Let's start with the chemical problem. The target is a metallopeptidase domain, and the site we care about is mostly greasy. One strand offers F49, L50, G51, A52, F53, Y54 and P55 in a row, with V60 and V62 on a neighbouring strand and the loop residues L147, L149 and F151 close by. But the site isn't uniformly greasy. A helix brings in H89, E90 and H93, part of the HExxH motif that typically holds zinc in this family, and the loops expose backbone that wants hydrogen-bonding partners. So a binder has to cover a lot of hydrophobic surface without ignoring the polar groups around it.

Here is the target. MDFPRKLAESDALADVFELVKRAVDAVLGRNRGGLMLALADLGNSPQGFLGAFYPIASNVIVMNKVPLVRIRETNPELYRHYAFYVLLHEYLHALGFVDELACREQARRIAETLFGPEHLVTQVATDFSRFFPSLVFPDAAWQPQELSLEFVPGFDRGSASYFR

And here is the minibinder we start from. SFREIVLEIIKRVLKNLVKIFLGEDEEDEEERKKRKKFVDSLGAELIVDPETGEEEFVVREELIGVHLQ

Modelled complex:
């Protein structure tokens, strides 16, 4: 599979996630299904932000809307690379890679194997905070007044393919 | 601190997930047991005040996922 081309052709987060599943399967021979994606405004701060998290043993990945909106507005060419890396990281947690440093190293290795060392996905996976600190951090910290979850339709649909 | 902000955000998200999947807070002992078990499976602990019946979520450190500094 030509992963760089497939990522460039992806639009919705659900499409990016299908490619994440194929990437992990190709490199690790691992997969799972039954996942949902919930979007929420998880805030931002000058010290950093929470991009996403996966409640251990659950079936829900929770992703922060704030950096997604910010990247779309300021550097839309990086949106797919951000989305791919963040979903890859959480998917690895969902597969049982709970150690944060080991999870980040696996994500980097998968990215390098499938995209090569020079591709933006690999660069994001290697030094994520350097790529986005000026693009996604607000001038002032804020917290959402009311928290609500928005589930992404059609998420994790490729895992239902019996013929794979 | 940033870490405290992140943990509070996670706690609020977990509370919403419980509401979505198990419904509103109930006084039924069997429903309360289901809520405790569900919260534990998400990497947190549900603590109930014995006098008021109010519920509090205590988030475990290993629950923190992708975060950026």
């Amino acid at each position: 599979m030509d992963f760089p081309r497939k990522l460039a052709e992806s639009d919705a987060l659900a499409d990016v996630f299908e490619l994440v599943k194929r990437a992990v399967d190709a490199v690790l021979g691992r997969n799972r299904g039954g996942l949902m994606l919930a979007l929420a405004d998880l805030g931002n701060s000058p010290q950093g932000f929470l991009g996403a998290f996966y409640p251990i043993a659950s079936n829900v990945i929770v992703m922060n809307k704030v950096p997604l909106v910010r990247i779309r507005e300021t550097n839309p060419e990086l949106y797919r690379h951000y989305a791919f890396y963040v979903l890859l990281h959480e998917y690895l947690h969902a597969l049982g890679f709970v150690d944060e440093l080991a999870c980040r190293e696996q994500a980097r290795r998968i990215a390098e194997t499938l995209f090569g060392p020079e591709h933006l996905v690999t660069q994001v996976a290697t030094d994520f905070s350097r790529f986005f600190p000026s693009l996604v951090f607000p001038d002032a910290a804020w917290q959402p007044q009311e928290l609500s979850l928005e589930f992404v339709p059609g998420f994790d649909r490729g895992s239902a393919s019996y013929f794979r | 601190s940033f870490r405290e902000i992140v943990l509070e955000i996670i706690k609020r998200v977990l509370k919403n997930l419980v509401k979505i999947f198990l419904g509103e807070d109930e006084e039924d002992e069997e429903e309360r047991k289901k809520r405790k078990k569900f919260v534990d499976s998400l990497g947190a602990e549900l603590i109930v005040d014995p006098e008021t019946g109010e519920e509090e979520f205590v988030v475990r450190e290993e629950l923190i996922g992708v975060h950026l500094q």

Its long first helix lies across the site, with F2, V6, I9, I10, V13, L14, L17, I20 and F21 all touching the target. A second helix touches down at L42, and the C-terminal strand runs along the target's own strand. We change one residue at a time, always on the best design so far, which I'll call the template. A word of caution: the structures and the changes in binding are all computed, and nothing here has been measured.

## L to E at position 14

Introduced into the template, L to E at position 14 produces a predicted loss in binding to the target. L14 sits mid-helix and packs on the target's P55. With glutamate there, the model gives no pose reliable enough to read contacts from, so we can't see what replaces that packing. A reasonable inference is that a negative charge is a poor match for a proline surface. The template keeps its leucine.

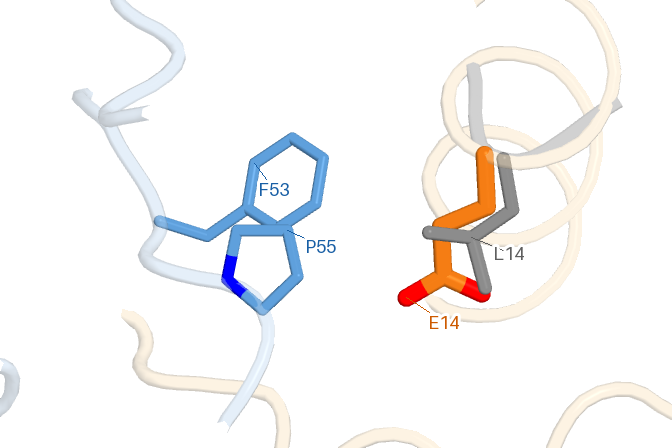
L to E at position 14, near F53 and P55 of the target, with the old side chain in gray, the new one in orange and the target's residues in blue. Each close-up shows one of several predicted models, with close polar atoms joined by dashes; the text follows the consensus of the predictions, so the two can differ.

## S to I at position 41

The effect of S to I at position 41 on binding, judged against the template, is a large predicted improvement. This residue is on the second helix. The serine only grazes the target's I56, A57 and S58, whereas the isoleucine packs properly against A57 and S58. The likely reason is size and greasiness: isoleucine has hydrophobic surface to offer here and serine has almost none. Contacts shift elsewhere too, with V13 now reaching L149 and F21 reaching F151. I41 joins the template.

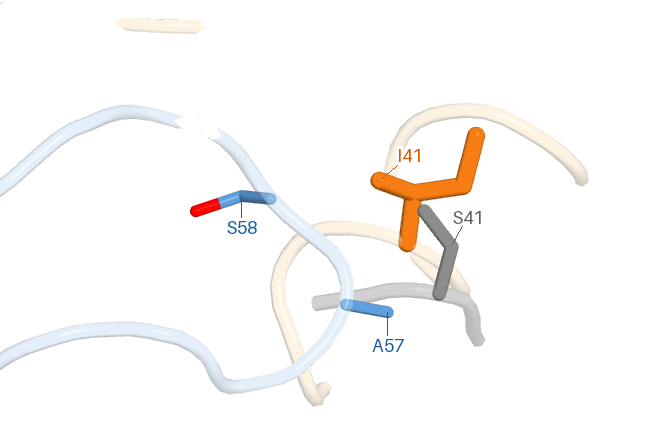
S to I at position 41, beside A57 and S58 of the target.

## L to F at position 42

Versus the template, L to F at position 42 is predicted to bind far worse. That's awkward, because the local contacts look better. The binder's L42, next door to the new isoleucine, only skims the target's P55 and S58, while the phenylalanine packs on both and on V60 as well. Meanwhile V13 loses L149 and L14 loses F53, so the larger ring may be disturbing the first helix. That's an inference, and the contacts alone don't settle it. Leucine stays.

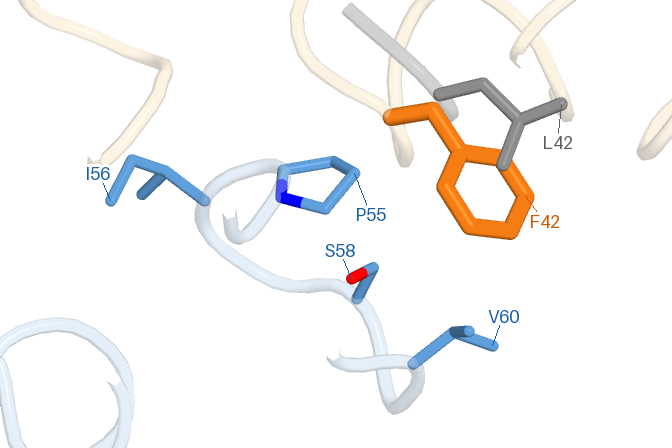
L to F at position 42, with P55, I56, S58 and V60 of the target.

## F to H at position 2

Near the start of helix 1, F to H at position 2 in the binder — predicted to weaken binding to the target. F2 packs on a patch made of the target's S45, Q47, G48 and F49. Histidine gains a hydrogen bond to S45 and still packs on Q47 and G48, but it loses F49. The probable trade is a greasy ring for a more polar one, with the single hydrogen bond not covering the cost. Phenylalanine remains in the template.

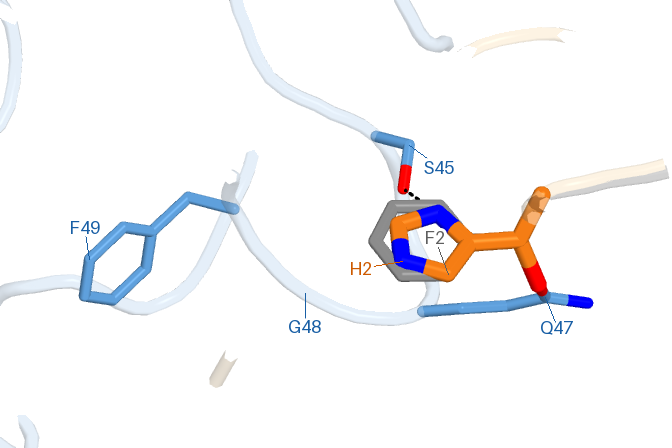
F to H at position 2, with S45, Q47, G48 and F49 of the target.

## H to S at position 67

Introduced into the template, H to S at position 67 produces a large predicted loss in binding to the target. H67 is on the C-terminal strand. Its backbone pairs with the target's G51 and A52, while its side chain packs on A52, Y85 and H89. Serine keeps the backbone pairing with A52 but loses the pairing with G51 and all of that side-chain packing. I41 also loses its contacts with A57 and S58. Serine is probably just too small to fill the space the ring occupies. Histidine stays.

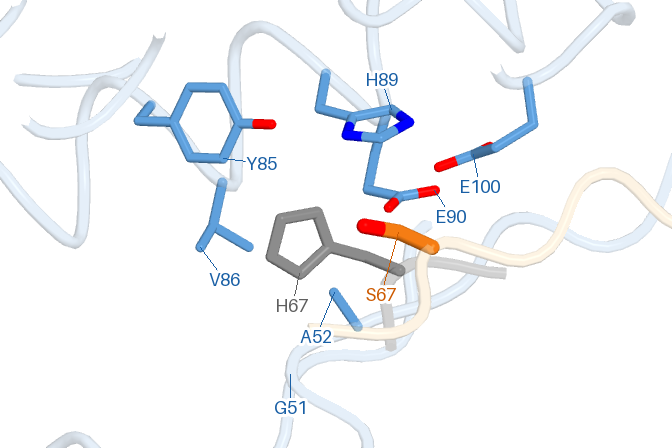
H to S at position 67, with G51, A52, Y85, V86, H89, E90 and E100 of the target.

## L to F at position 14

The effect of L to F at position 14 on binding, judged against the template, is a large predicted reduction. We're back at the middle of helix 1, this time with a side chain that is still hydrophobic. In the current template L14 packs on the target's F53; phenylalanine packs on P55 instead. On the C-terminal strand, I64 loses P55 and H67 loses A52. The suggestion is that the bulkier ring doesn't fit in the leucine's space. The template is unchanged.

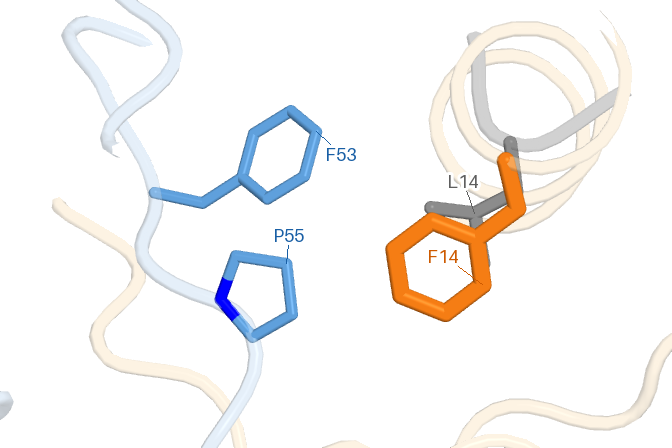
L to F at position 14, with F53 and P55 of the target.

## I to W at position 9

Versus the template, I to W at position 9 is predicted to bind worse. I9, on helix 1, packs on the target's L42. Tryptophan keeps that contact and adds G43, N44, F49, L50 and Q143, along with hydrogen bonds to Q143 and to the backbone of L42. On paper that's a much richer interface. There are losses further along the helix, where L14 comes off F53 and N16 gives up its hydrogen bond to the backbone of L147, but the contacts don't really explain the result. Isoleucine is kept.

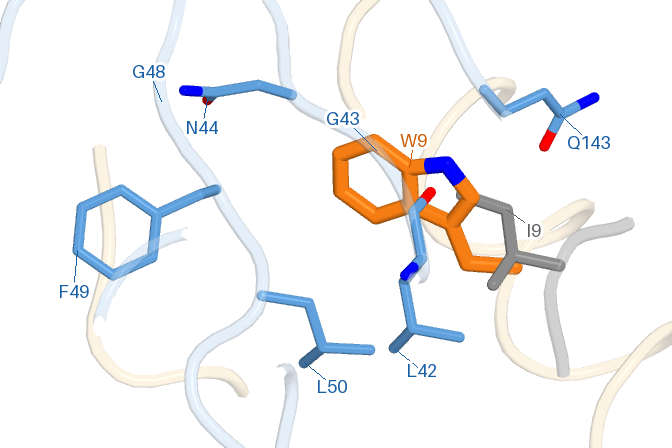
I to W at position 9, with L42, G43, N44, G48, F49, L50 and Q143 of the target.

## L to Q at position 42

On helix 2, L to Q at position 42 in the binder — predicted to weaken binding to the target by a large margin. The leucine's light touch on the target's P55 and S58 disappears, and glutamine makes no lasting contact of its own. L14 also loses F53, and H67 loses A52. Glutamine is about as long as leucine but polar, so lost hydrophobicity is the natural suspect. The template still has its leucine.

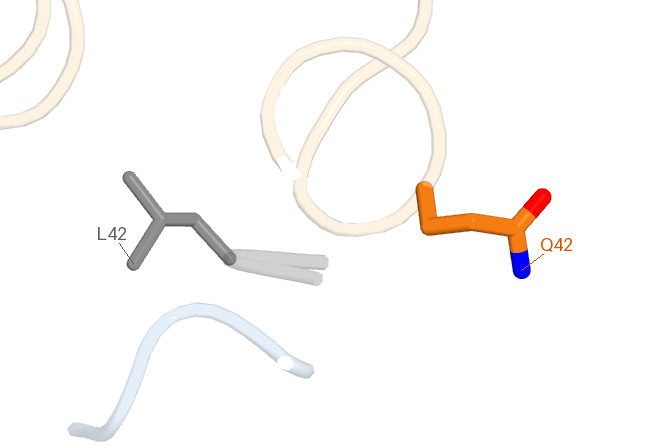
L to Q at position 42, with the old binder laid onto the new pose and no target residue close enough to be drawn.

## F to R at position 21

Introduced into the template, F to R at position 21 produces a large predicted loss in binding to the target. F21 sits towards the end of helix 1 and packs on the target's M36 and F151. Arginine merely brushes M36, N59 and V60, and F151 is left without its partner. V13 and L14 each lose a contact as well. A positive charge probably has little to gain between a methionine and a phenylalanine. F21 stays.

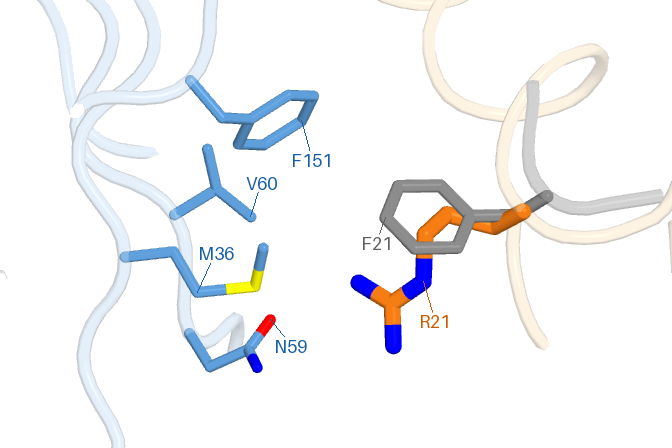
F to R at position 21, with M36, N59, V60 and F151 of the target.

## I to Y at position 9

The effect of I to Y at position 9 on binding, judged against the template, is a large predicted reduction. The isoleucine's packing on the target's L42 is the contact at stake. For tyrosine the model settles on no trustworthy pose, so there are no new contacts to compare, and nothing here tells us why this variant falls so far. The template holds on to I9.

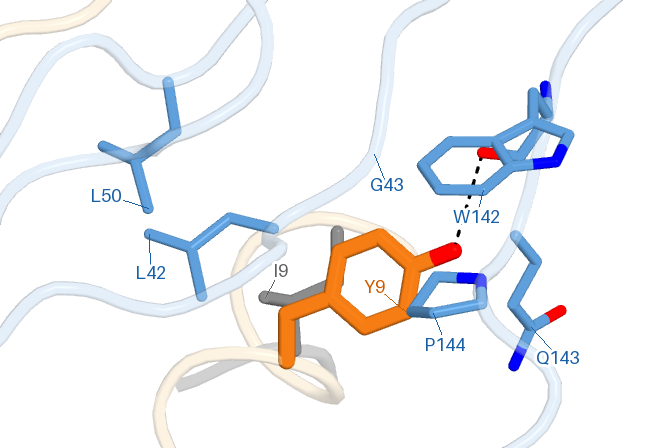
I to Y at position 9, with L42, G43, L50, W142, Q143 and P144 of the target.

## E to P at position 26

Versus the template, E to P at position 26 is predicted to bind better. Position 26 is in the loop after helix 1, and neither the glutamate nor the proline makes steady contact with the target. The interface therefore can't explain the gain. Proline does stiffen a chain, so one possibility is that it helps the loop hold its shape, but that's a guess. P26 goes into the template alongside I41.

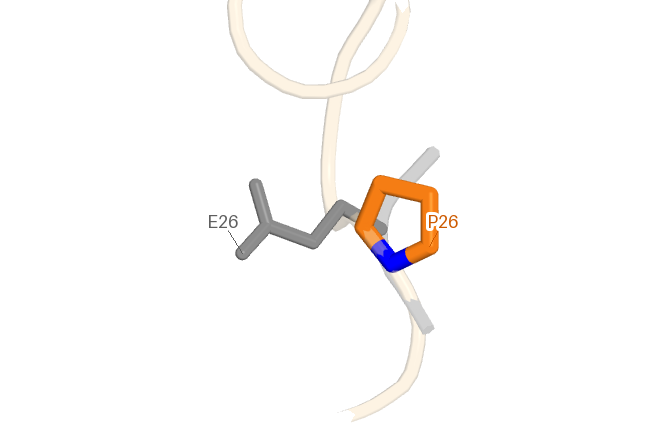
E to P at position 26, a loop position with no target residue close enough to be drawn.

## R to D at position 12

On helix 1, facing a target loop, R to D at position 12 in the binder — predicted to weaken binding to the target. The arginine side chain hydrogen-bonds to the backbone of the target's P144 and Q145. Aspartate has neither bond and only grazes L147. It's a much shorter side chain, so it probably can't span the distance. R12 stays in the template.

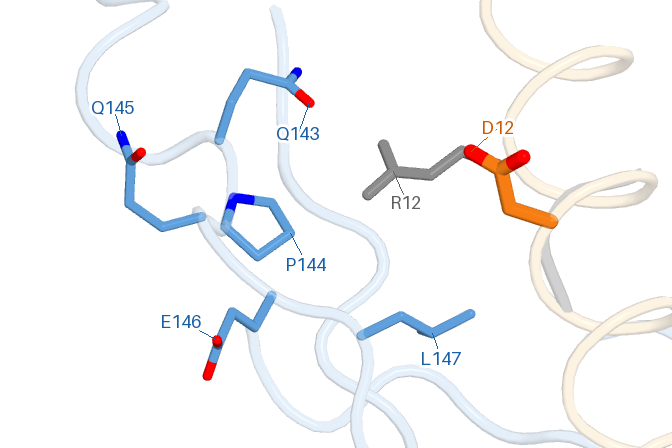
R to D at position 12, with Q143, P144, Q145, E146 and L147 of the target.

## N to Y at position 16

Introduced into the template, N to Y at position 16 produces no net predicted change in binding to the target. One turn along from R12, the asparagine side chain hydrogen-bonds to the backbone of the target's L147 and packs on L149. Tyrosine drops the hydrogen bond and packs on L147, S148 and L149, while I20 loses its own contact with L149. It looks as though the ring's extra packing roughly pays for the lost bond. With nothing gained, asparagine stays.

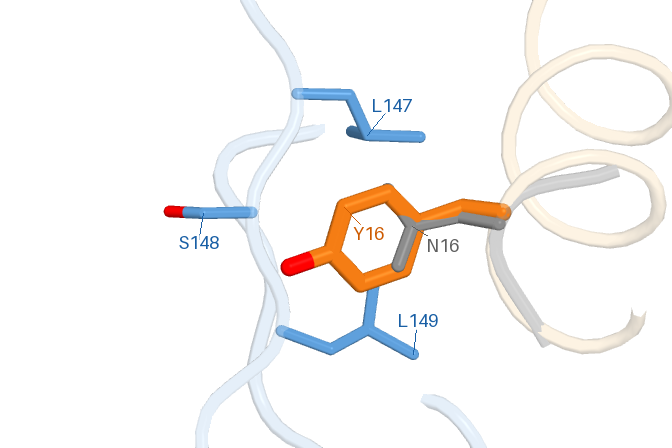
N to Y at position 16, with L147, S148 and L149 of the target.

## I to M at position 20

The effect of I to M at position 20 on binding, judged against the template, is predicted to be neutral. I20 packs on the target's L149, and methionine packs on L149 and F151. Both side chains are hydrophobic and similar in bulk, which plausibly makes them interchangeable here. The template keeps isoleucine.

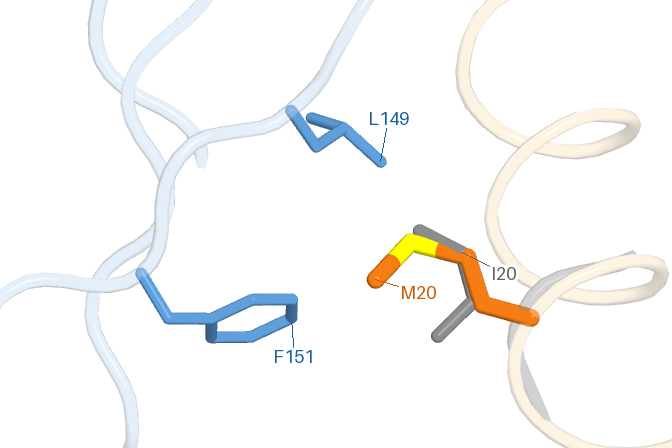
I to M at position 20, with L149 and F151 of the target.

## L to I at position 42

Versus the template, L to I at position 42 is predicted to bind far worse. This is about as gentle a change as chemistry allows: the same atoms, branched differently. Isoleucine even packs on the target's P55, which leucine only skims. Against that, L14 loses F53 and I41 loses S58. Position 42 seems sensitive to shape as well as greasiness, though these contacts don't show why. Leucine remains.

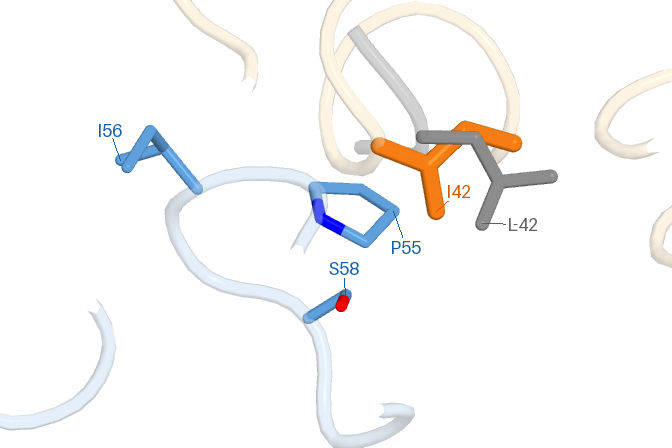
L to I at position 42, with P55, I56 and S58 of the target.

## F to Y at position 2

At the start of helix 1, F to Y at position 2 in the binder — predicted to weaken binding to the target by a large margin. Tyrosine keeps the packing on the target's Q47, G48 and F49, adds S45, and hydrogen-bonds to the backbone of G48, F49 and L50. Locally, that's all gain. V13 does lose L149 and L14 loses F53, but the contacts leave the size of the drop unexplained. F2 stays.

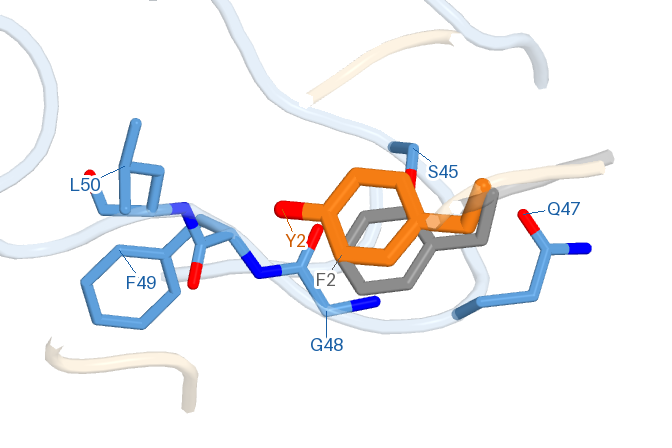
F to Y at position 2, with S45, Q47, G48, F49 and L50 of the target.

## H to F at position 67

Introduced into the template, H to F at position 67 produces a predicted gain in binding to the target. The backbone pairing with the target's G51 and A52 is untouched. The histidine's packing on A52, Y85, H89 and F128 is all kept, and phenylalanine adds G51 and V86. A larger, fully hydrophobic ring probably suits this mixed, largely aromatic pocket better. F67 enters the template.

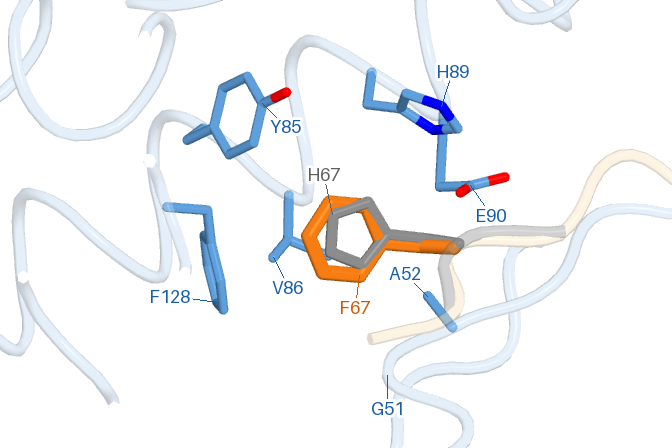
H to F at position 67, with G51, A52, Y85, V86, H89, E90 and F128 of the target.

## Where we end up

That last variant is the best design overall. It carries I41, P26 and F67, and it is predicted to bind far better than the starting design. SFREIVLEIIKRVLKNLVKIFLGEDPEDEEERKKRKKFVDILGAELIVDPETGEEEFVVREELIGVFLQ

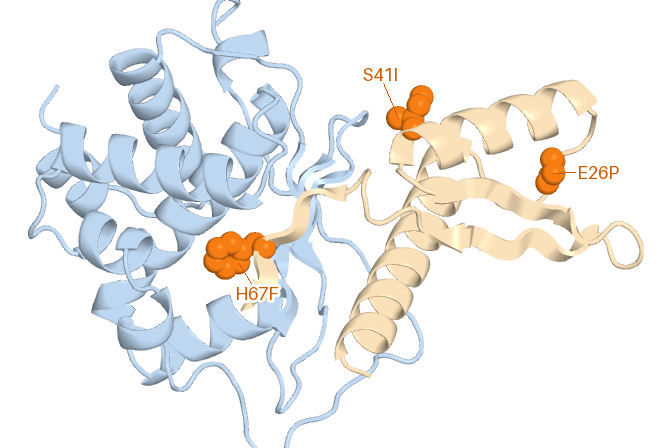
The whole final complex, with the target in pale blue, the binder in pale orange and the side chains that differ from the start as orange spheres.

## What this target wants from a binder

The predictions favor a hydrophobic helix laid across the site. At position 14 they favor leucine: glutamate and phenylalanine both lose, so the spot seems to want something greasy but not bulky. Position 21 favors phenylalanine over arginine, against M36 and F151. Position 2 also favors phenylalanine, and adding polar character there costs binding even when it brings hydrogen bonds. Position 9 favors isoleucine over the two larger aromatics tried, for reasons we can't see. V6, I10, V13 and L17 touch the target too, but they were never varied, so their importance is only implied.

Around the helix, the needs are more specific. Position 12 favors an arginine that can reach the loop backbone at P144. Positions 16 and 20 are more forgiving. On helix 2, position 41 favors isoleucine over serine, against A57 and S58, while position 42 favors leucine over everything tried, without a clear reason. On the C-terminal strand, backbone pairing lines the binder up with the target, and at position 67 the order is phenylalanine, then histidine, then serine, so a large ring is what to look for.

As for what to avoid, the predictions speak against charge where the helix meets greasy surface, and against small side chains at position 67. They also warn against counting contacts: tryptophan at 9, tyrosine at 2 and phenylalanine at 42 all touch more of the target and are all predicted to bind worse. And the proline at 26 is a reminder that a change can help without touching the target at all.